# Side-chain swaps in a nanobody against Rpo11

The target is DNA-directed RNA polymerase subunit Rpo11.

Target sequence: MGRCMKITILKKEKDYLEFTVEGENETLLEPLKNALLRDEAVEYANYYIRHPKLDHPVFYVKVIEGKPQNAVKRAARAVVNYYKELLNDFKMKSERYEN

Starting nanobody, numbered sequentially along the chain: ELQLVESGGGLVQAGGSLTVSCAASGRTSSIDVMGWSRQAPGKERELVAVIIRGAVTIYADTVKGRFTISRDNAKNTLYLQMNSLKPEDTAMYYCAADLADDPDYEYWGQGTQVTVSG

Co-folded model of the target and the binder:
């Protein structure tokens, strides 16, 4: 499986970040939001889509400590690890059926 | 220990292209995240691009559409293809990596200088 998400930083402040997510639709948006919200450094995080057919989702995140881009990195890593676990589980079940 | 060695920097004309590379050695099987940051004289180090296990890429707004991060897992080598270079892209470019078992711990290379004239 190739690349799932491309993130582009739009606005960066000391404790706040806005970024776009493209290459993946709503499938991974909620997992990414939840991963951000589980991070103890994150005060709030959410996303919105202004023009569903023309625009990519825009996330925003504010942190209470550290750099917001590091929180995004940690959350994206968590999402990738979750996705890999799901893919491995599906592959194992498929091989049983085919054998 | 993980070691990172950058290469490919140099002098290039504005509008030109250049690829920088980062060879990883040592504990490479644990690498989850790799990325590029840069530091121009008198400025703070800034994130340029990040790649997470080949699935997620993160780019700074200042380089979107011009730079491409990629990773060859078989060779444990990270690349940054830089197109449409501008004088403001002049900086020392650093490779960085995080290990899966210590996600907040970062390894850094020594840097490779990219200078864009014109």
């Amino acid at each position: 499986m190739g690349r799932c998400m491309k993130i582009t930083i739009l606005k960066k402040e000391k404790d706040y970040l806005e970024f776009t997510v493209e290459g993946e639709n709503e499938t991974l948006l909620e997992p990414l939001k939840n991963a951000l919200l589980r991070d103890e450094a994150v005060e709030y995080a959410n996303y919105y889509i202004r023009h569903p057919k023309l625009d990519h989702p825009v996330f925003y995140v504010k942190v209470i400590e550290g750099k917001p881009q590091n929180a995004v990195k940690r959350a994206a890593r968590a999402v990738v690890n979750y996705y890999k676990e799901l893919l491995n589980d599906f592959k194992m079940k498929s091989e049983r059926y085919e054998n | 220990e993980l070691q990172l060695v950058e290469s490919g920097g140099g002098l290039v004309q504005a509008g030109g292209s250049l690829t920088v590379s980062c060879a990883a050695s040592g504990r490479t099987s644990s690498i989850d995240v790799m990325g590029w940051s840069r530091q121009a004289p008198g400025k703070e180090r800034e994130l340029v691009a990040v790649i997470i296990r080949g699935a997620v890429t993160i780019y700074a707004d200042t380089v979107k559409g011009r730079f491409t991060i990629s990773r060859d897992n078989a060779k444990n080598t990270l690349y940054l293809q830089m197109n449409s270079l501008k004088p403001e892209d002049t900086a020392m470019y650093y490779c960085a990596a995080d290990l899966a078992d210590d996600p907040d711990y970062e390894y850094w290379g020594q840097g490779t200088q990219v200078t864009v004239s014109g």

All structures and binding changes described here are computed predictions, unconfirmed by measurement.

## Step 1: Asp32 to Ser and Leu99 to Ile

Swapping the binder's Asp32 to Ser in CDR1 and Leu99 to Ile in CDR3 is computed to be strongly unfavorable. Asp32 forms a salt bridge with target Arg77, which Leu99 only grazes. The variant cannot be placed reliably on the target. Loss of the charge pair is a plausible cause, although neither swap is tested alone.

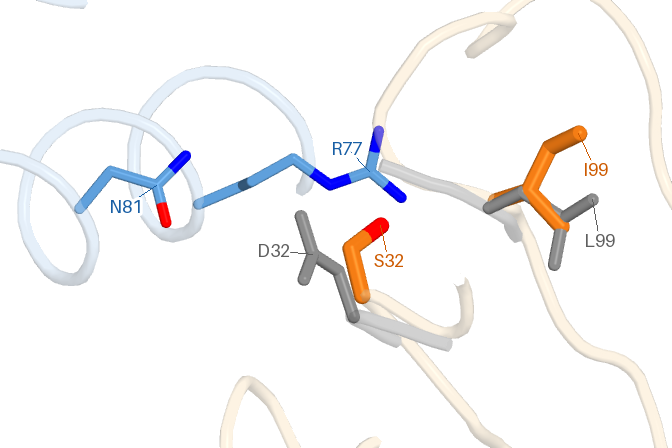
Asp32 to Ser and Leu99 to Ile on the earlier pose, with old side chains gray, new ones orange, and target Arg77 and Asn81 blue. These views use one predicted model apiece and draw its polar contacts as dashes; some don't hold up in repeat predictions, and the text doesn't count them.

## Step 2: Val56 to Tyr

Changing Val56 to Tyr in CDR2 is expected to hurt badly. Valine rests against target Met5 and Val80, between a strand and a helix. With tyrosine the binding geometry becomes uncertain, perhaps because the ring is too large for that space.

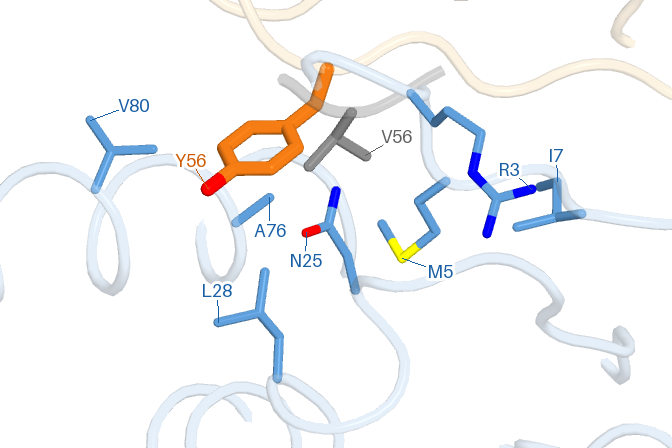
Val56 to Tyr among target residues including Met5, Ile7 and Val80.

## Step 3: Ile58 to Phe

The CDR2 swap of Ile58 to Phe is predicted to destabilize the complex greatly. Isoleucine lies against Ile7 and Ile9 of the target strand. Phenylalanine is also hydrophobic but yields no dependable arrangement, which suggests that shape matters here.

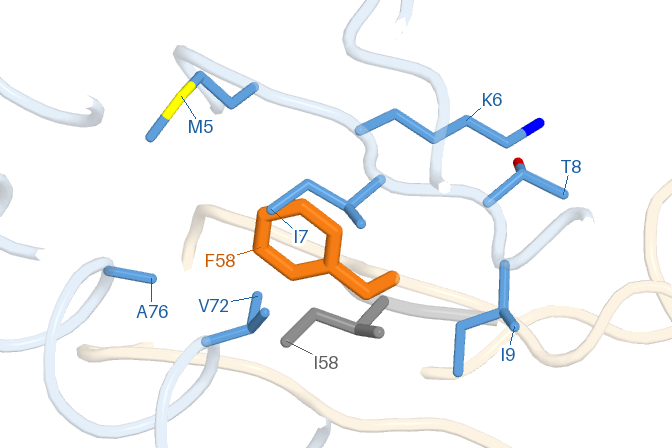
Ile58 to Phe, overlaid on the earlier pose near target Ile7, Ile9 and Ala76.

## Step 4: Val33 to Thr

With Val33 to Thr in CDR1, the nanobody is expected to be a weaker binder. Valine contacts target Lys73, while the variant's contacts cannot be assigned. Threonine is similar in size, so the cost may come from putting a hydroxyl where a methyl group suits the lysine's hydrocarbon stem.

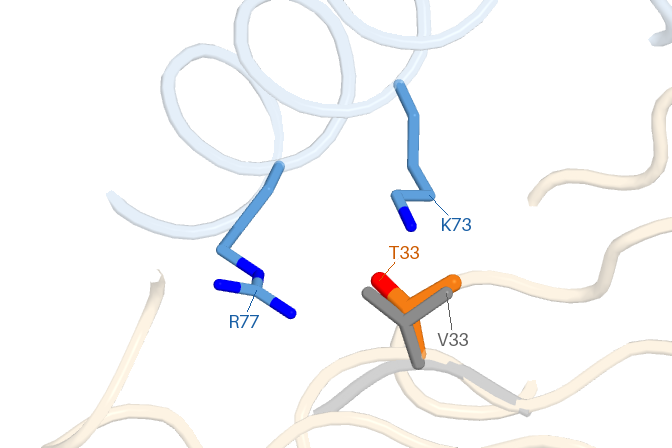
Val33 to Thr on the earlier pose, with target Lys73 and Arg77.

## Step 5: Asp104 to Gln

Asp104 to Gln, in CDR3, is computed to be highly unfavorable. The aspartate only brushes target Arg74, so direct contacts do not explain why the variant lacks a clear binding mode. Longer-range attraction to this basic helix may contribute.

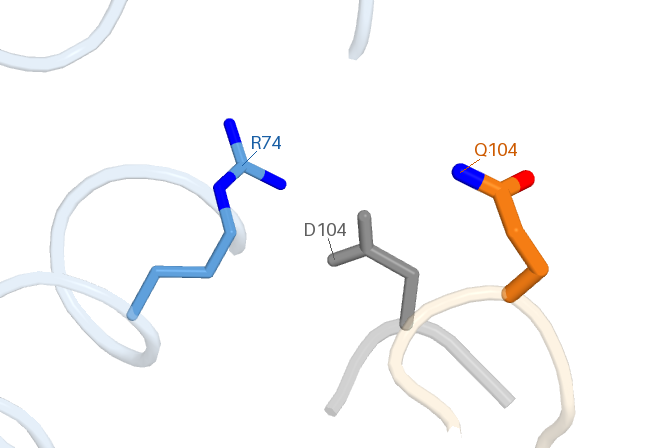
Asp104 to Gln, superimposed on the earlier pose beside target Arg74.

## Step 6: Ile52 to Phe

Swapping Ile52 to Phe in CDR2 is expected to give a much weaker binder. Isoleucine sits on the target helix against Ala76, Arg77 and Val80. No convincing complex emerges with phenylalanine, whose flat ring may fit this patch poorly.

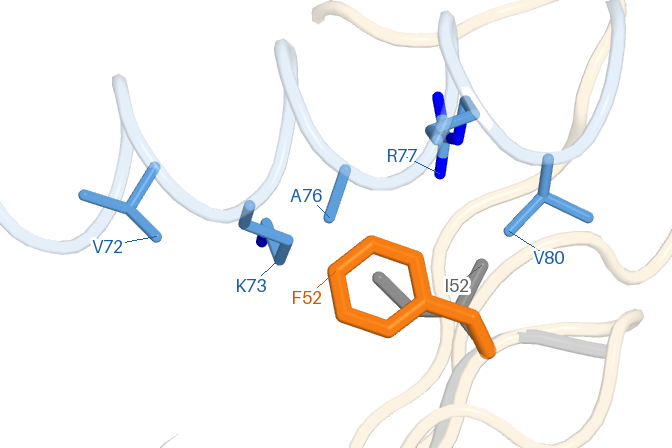
Ile52 to Phe on the earlier pose, facing target Ala76, Arg77 and Val80.

## Step 7: Asp98 to Gln

In CDR3, Asp98 to Gln is predicted to destabilize the complex severely. Aspartate makes salt bridges with target Lys73 and Arg77. A neutral amide can form hydrogen bonds but cannot balance those charges, which may be why the variant's placement is unreliable. The starting nanobody remains the best design so far.

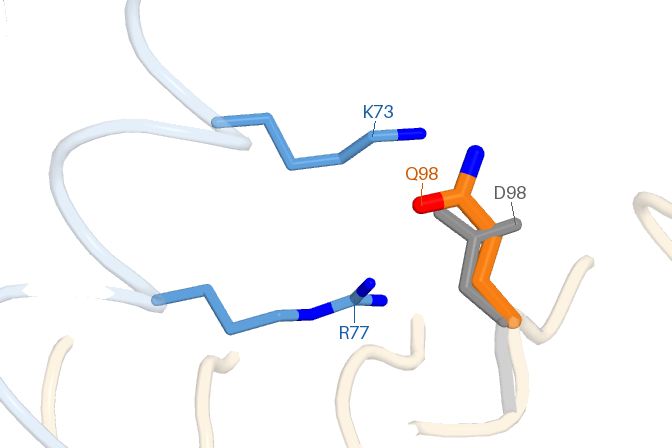
Asp98 to Gln, laid over the earlier pose with target Lys73 and Arg77.

## Step 8: Asp98 to Glu

At the same position, Asp98 to Glu is expected to help. Glutamate keeps the salt bridges to target Lys73 and Arg77 and adds packing against Arg77, while binder Val50 gains contact with Lys73. The extra methylene probably lets the same charge settle more comfortably. This variant becomes the best design so far.

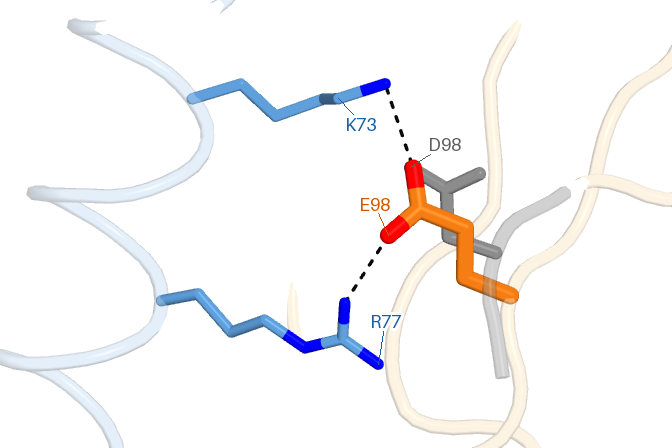
Asp98 to Glu beside target Lys73 and Arg77.

## Step 9: Glu98 to Lys

Glu98 to Lys is computed to be very unfavorable relative to the best design so far. The swap puts a positive charge where glutamate pairs with target Lys73 and Arg77. Repulsion is the likely reason that no trustworthy complex results, and Glu98 stays.

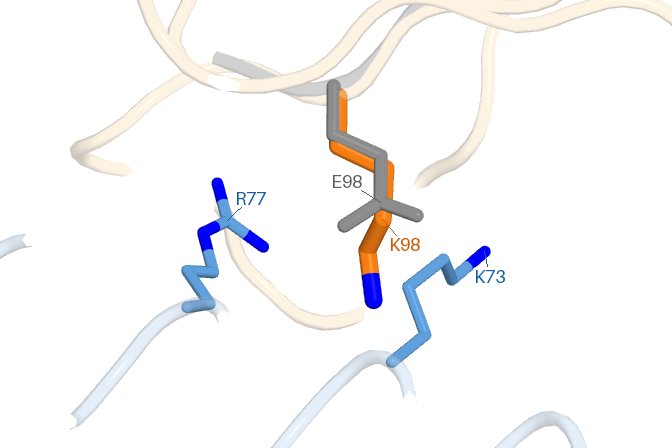
Glu98 to Lys on the earlier pose, near target Lys73 and Arg77.

## Step 10: Ile51 to Arg and Tyr59 to Met

Together, the CDR2 swaps Ile51 to Arg and Tyr59 to Met are expected to hurt greatly. Ile51 has no persistent target contact, whereas Tyr59 leans on target Lys6 and forms backbone hydrogen bonds with Ile7 and Ile9. The variant's orientation is uncertain. Arginine may disturb the nanobody's fold, or the strand pairing may need the ring's support, but these effects cannot be separated.

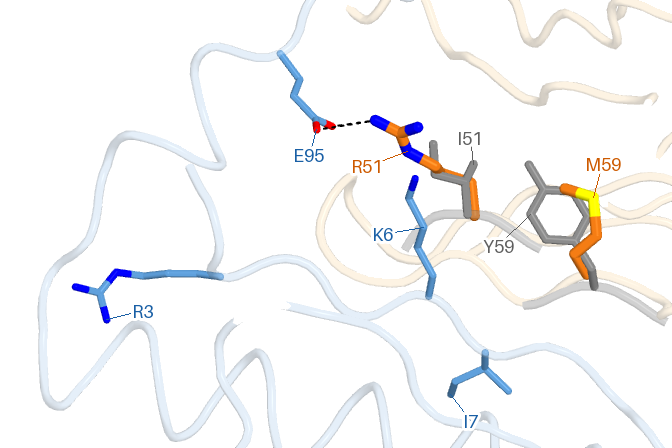
Ile51 to Arg and Tyr59 to Met, with target Arg3, Lys6, Ile7 and Glu95.

## Step 11: Ala55 to Val and Ile58 to Tyr

Combining Ala55 to Val with Ile58 to Tyr in CDR2 is predicted to destabilize the complex sharply. Ala55 hydrogen-bonds through its backbone to target Cys4 and Met5 and touches Val80, while Ile58 contacts target Ile7. The new contacts cannot be established. Step 3 casts suspicion on the ring at position 58, without clearing the valine.

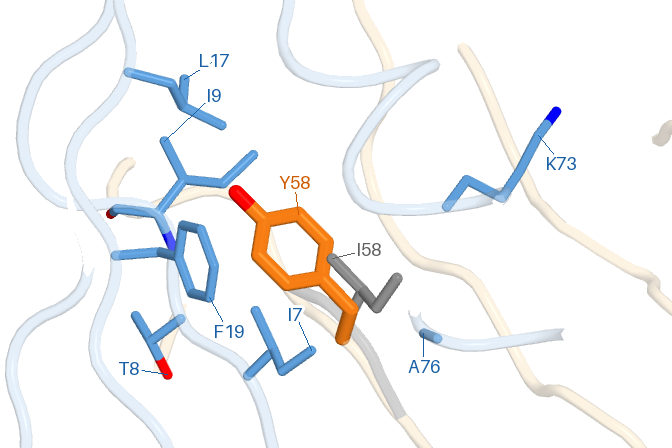
Ile58 to Tyr, overlaid on the earlier pose near target Ile7, Ile9 and Phe19.

## Step 12: Ile52 to Leu

The variant carrying Ile52 to Leu is expected to be a far weaker binder. Leucine matches isoleucine in size, yet leaves the nanobody without a well-defined placement. The fit against target Ala76, Arg77 and Val80 may depend on where the side chain branches, as neither leucine nor phenylalanine has isoleucine's beta branch.

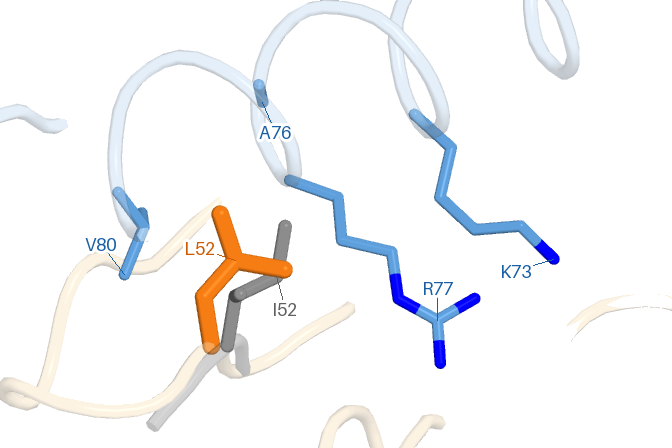
Ile52 to Leu on the earlier pose, with target Ala76, Arg77 and Val80.

## Step 13: Ile58 to Trp

Changing Ile58 to Trp is computed to be strongly unfavorable. Isoleucine's contact with target Ile7 gives way to an uncertain interface. Taken with phenylalanine and tyrosine, this suggests too little room for an aromatic ring beside the target strand.

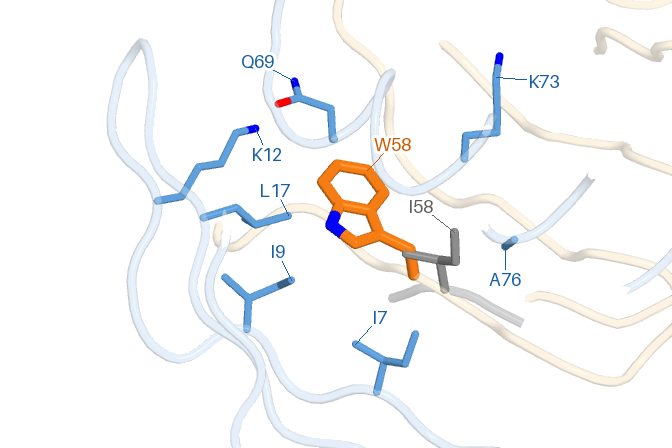
Ile58 to Trp among target residues including Ile7, Ile9 and Lys73.

## Step 14: Arg53 to Asn and Ala55 to Ile

The paired CDR2 swaps Arg53 to Asn and Ala55 to Ile are predicted to stabilize the complex. Arg53 lies against target Val80 and the like-charged Lys84, and asparagine keeps only the Val80 contact. Ile55 preserves alanine's backbone bonds and Val80 contact, and adds packing against target Cys4, Tyr83 and Lys84. Reduced repulsion, broader packing or both could be responsible. Both swaps join Glu98 in the best design so far.

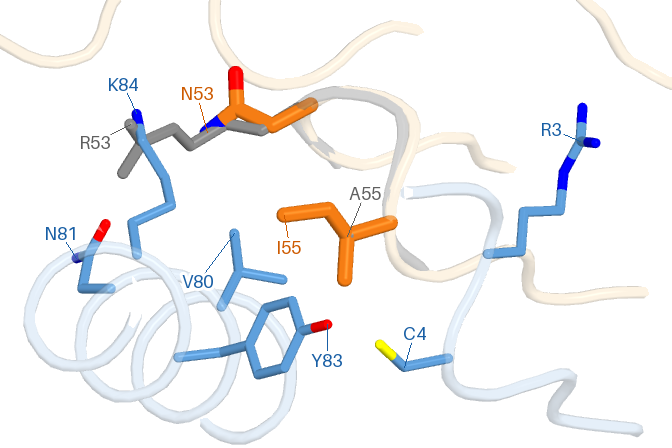
Arg53 to Asn and Ala55 to Ile, with target Cys4, Val80, Tyr83 and Lys84.

## Step 15: Asn53 to Asp

Asn53 to Asp is expected to make a stronger binder. Aspartate retains the contact with target Val80 and forms a salt bridge with Lys84. Because the old and new side chains are nearly identical in shape, the gain most likely comes from charge. The swap is carried forward.

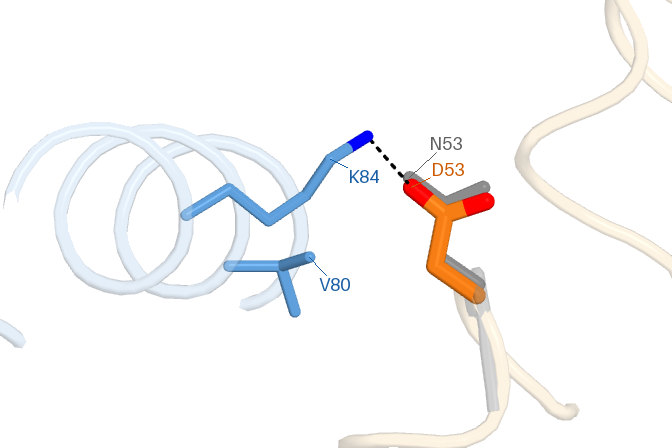
Asn53 to Asp beside target Val80 and Lys84.

## Step 16: Gly54 to Ala

Swapping Gly54 to Ala in CDR2 is computed to be roughly neutral. Either residue only skims target Arg3, so the added methyl appears to find little to engage. Glycine is retained.

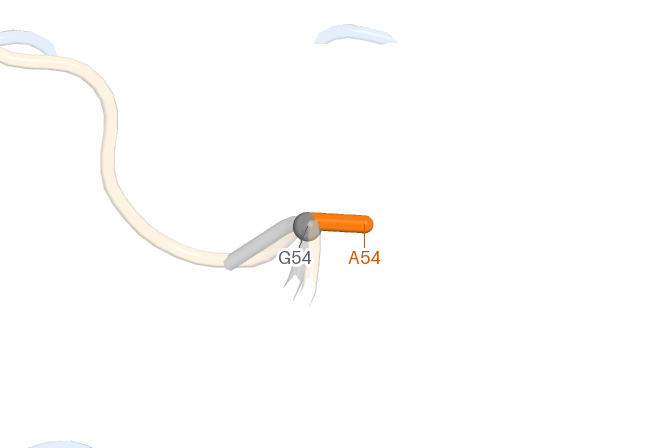
Gly54 to Ala, with no target residue near enough to be drawn.

## The resulting design

The best design overall comes from step 15 and carries Arg53 to Asp, Ala55 to Ile and Asp98 to Glu. It is expected to be a much stronger binder than the starting nanobody, and its interface is modelled with confidence.

Final sequence: ELQLVESGGGLVQAGGSLTVSCAASGRTSSIDVMGWSRQAPGKERELVAVIIDGIVTIYADTVKGRFTISRDNAKNTLYLQMNSLKPEDTAMYYCAAELADDPDYEYWGQGTQVTVSG

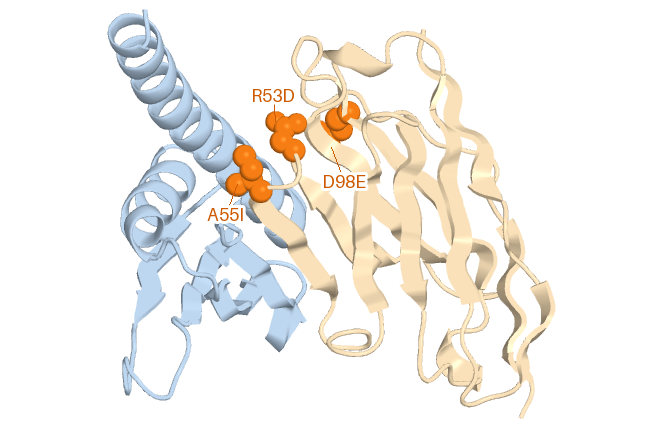
The final complex, with the target pale blue, the binder pale orange and the side chains that differ from the start as orange spheres.

## What Rpo11 wants from a binder

The predictions favor acidic side chains facing the target's basic helix. Binder Glu98 pairs with Lys73 and Arg77, Asp32 with Arg77, Glu106 with Lys73, and Asp53 with Lys84. Glutamate is preferred to aspartate at position 98, and Asp104 is worth keeping despite its marginal contact.

They also favor backbone pairing with the target's Cys4 to Ile9 segment, through binder positions 55, 57, 59 and 61. Beta-branched hydrophobic residues supply much of the packing: valine at 33 and 56, and isoleucine at 52 and 58. Isoleucine also fits at 55, though its own contribution is not isolated.

The predictions argue against aromatic rings at binder positions 52, 56 and 58, leucine at 52, threonine at 33, and removing or reversing the negative charge at 98.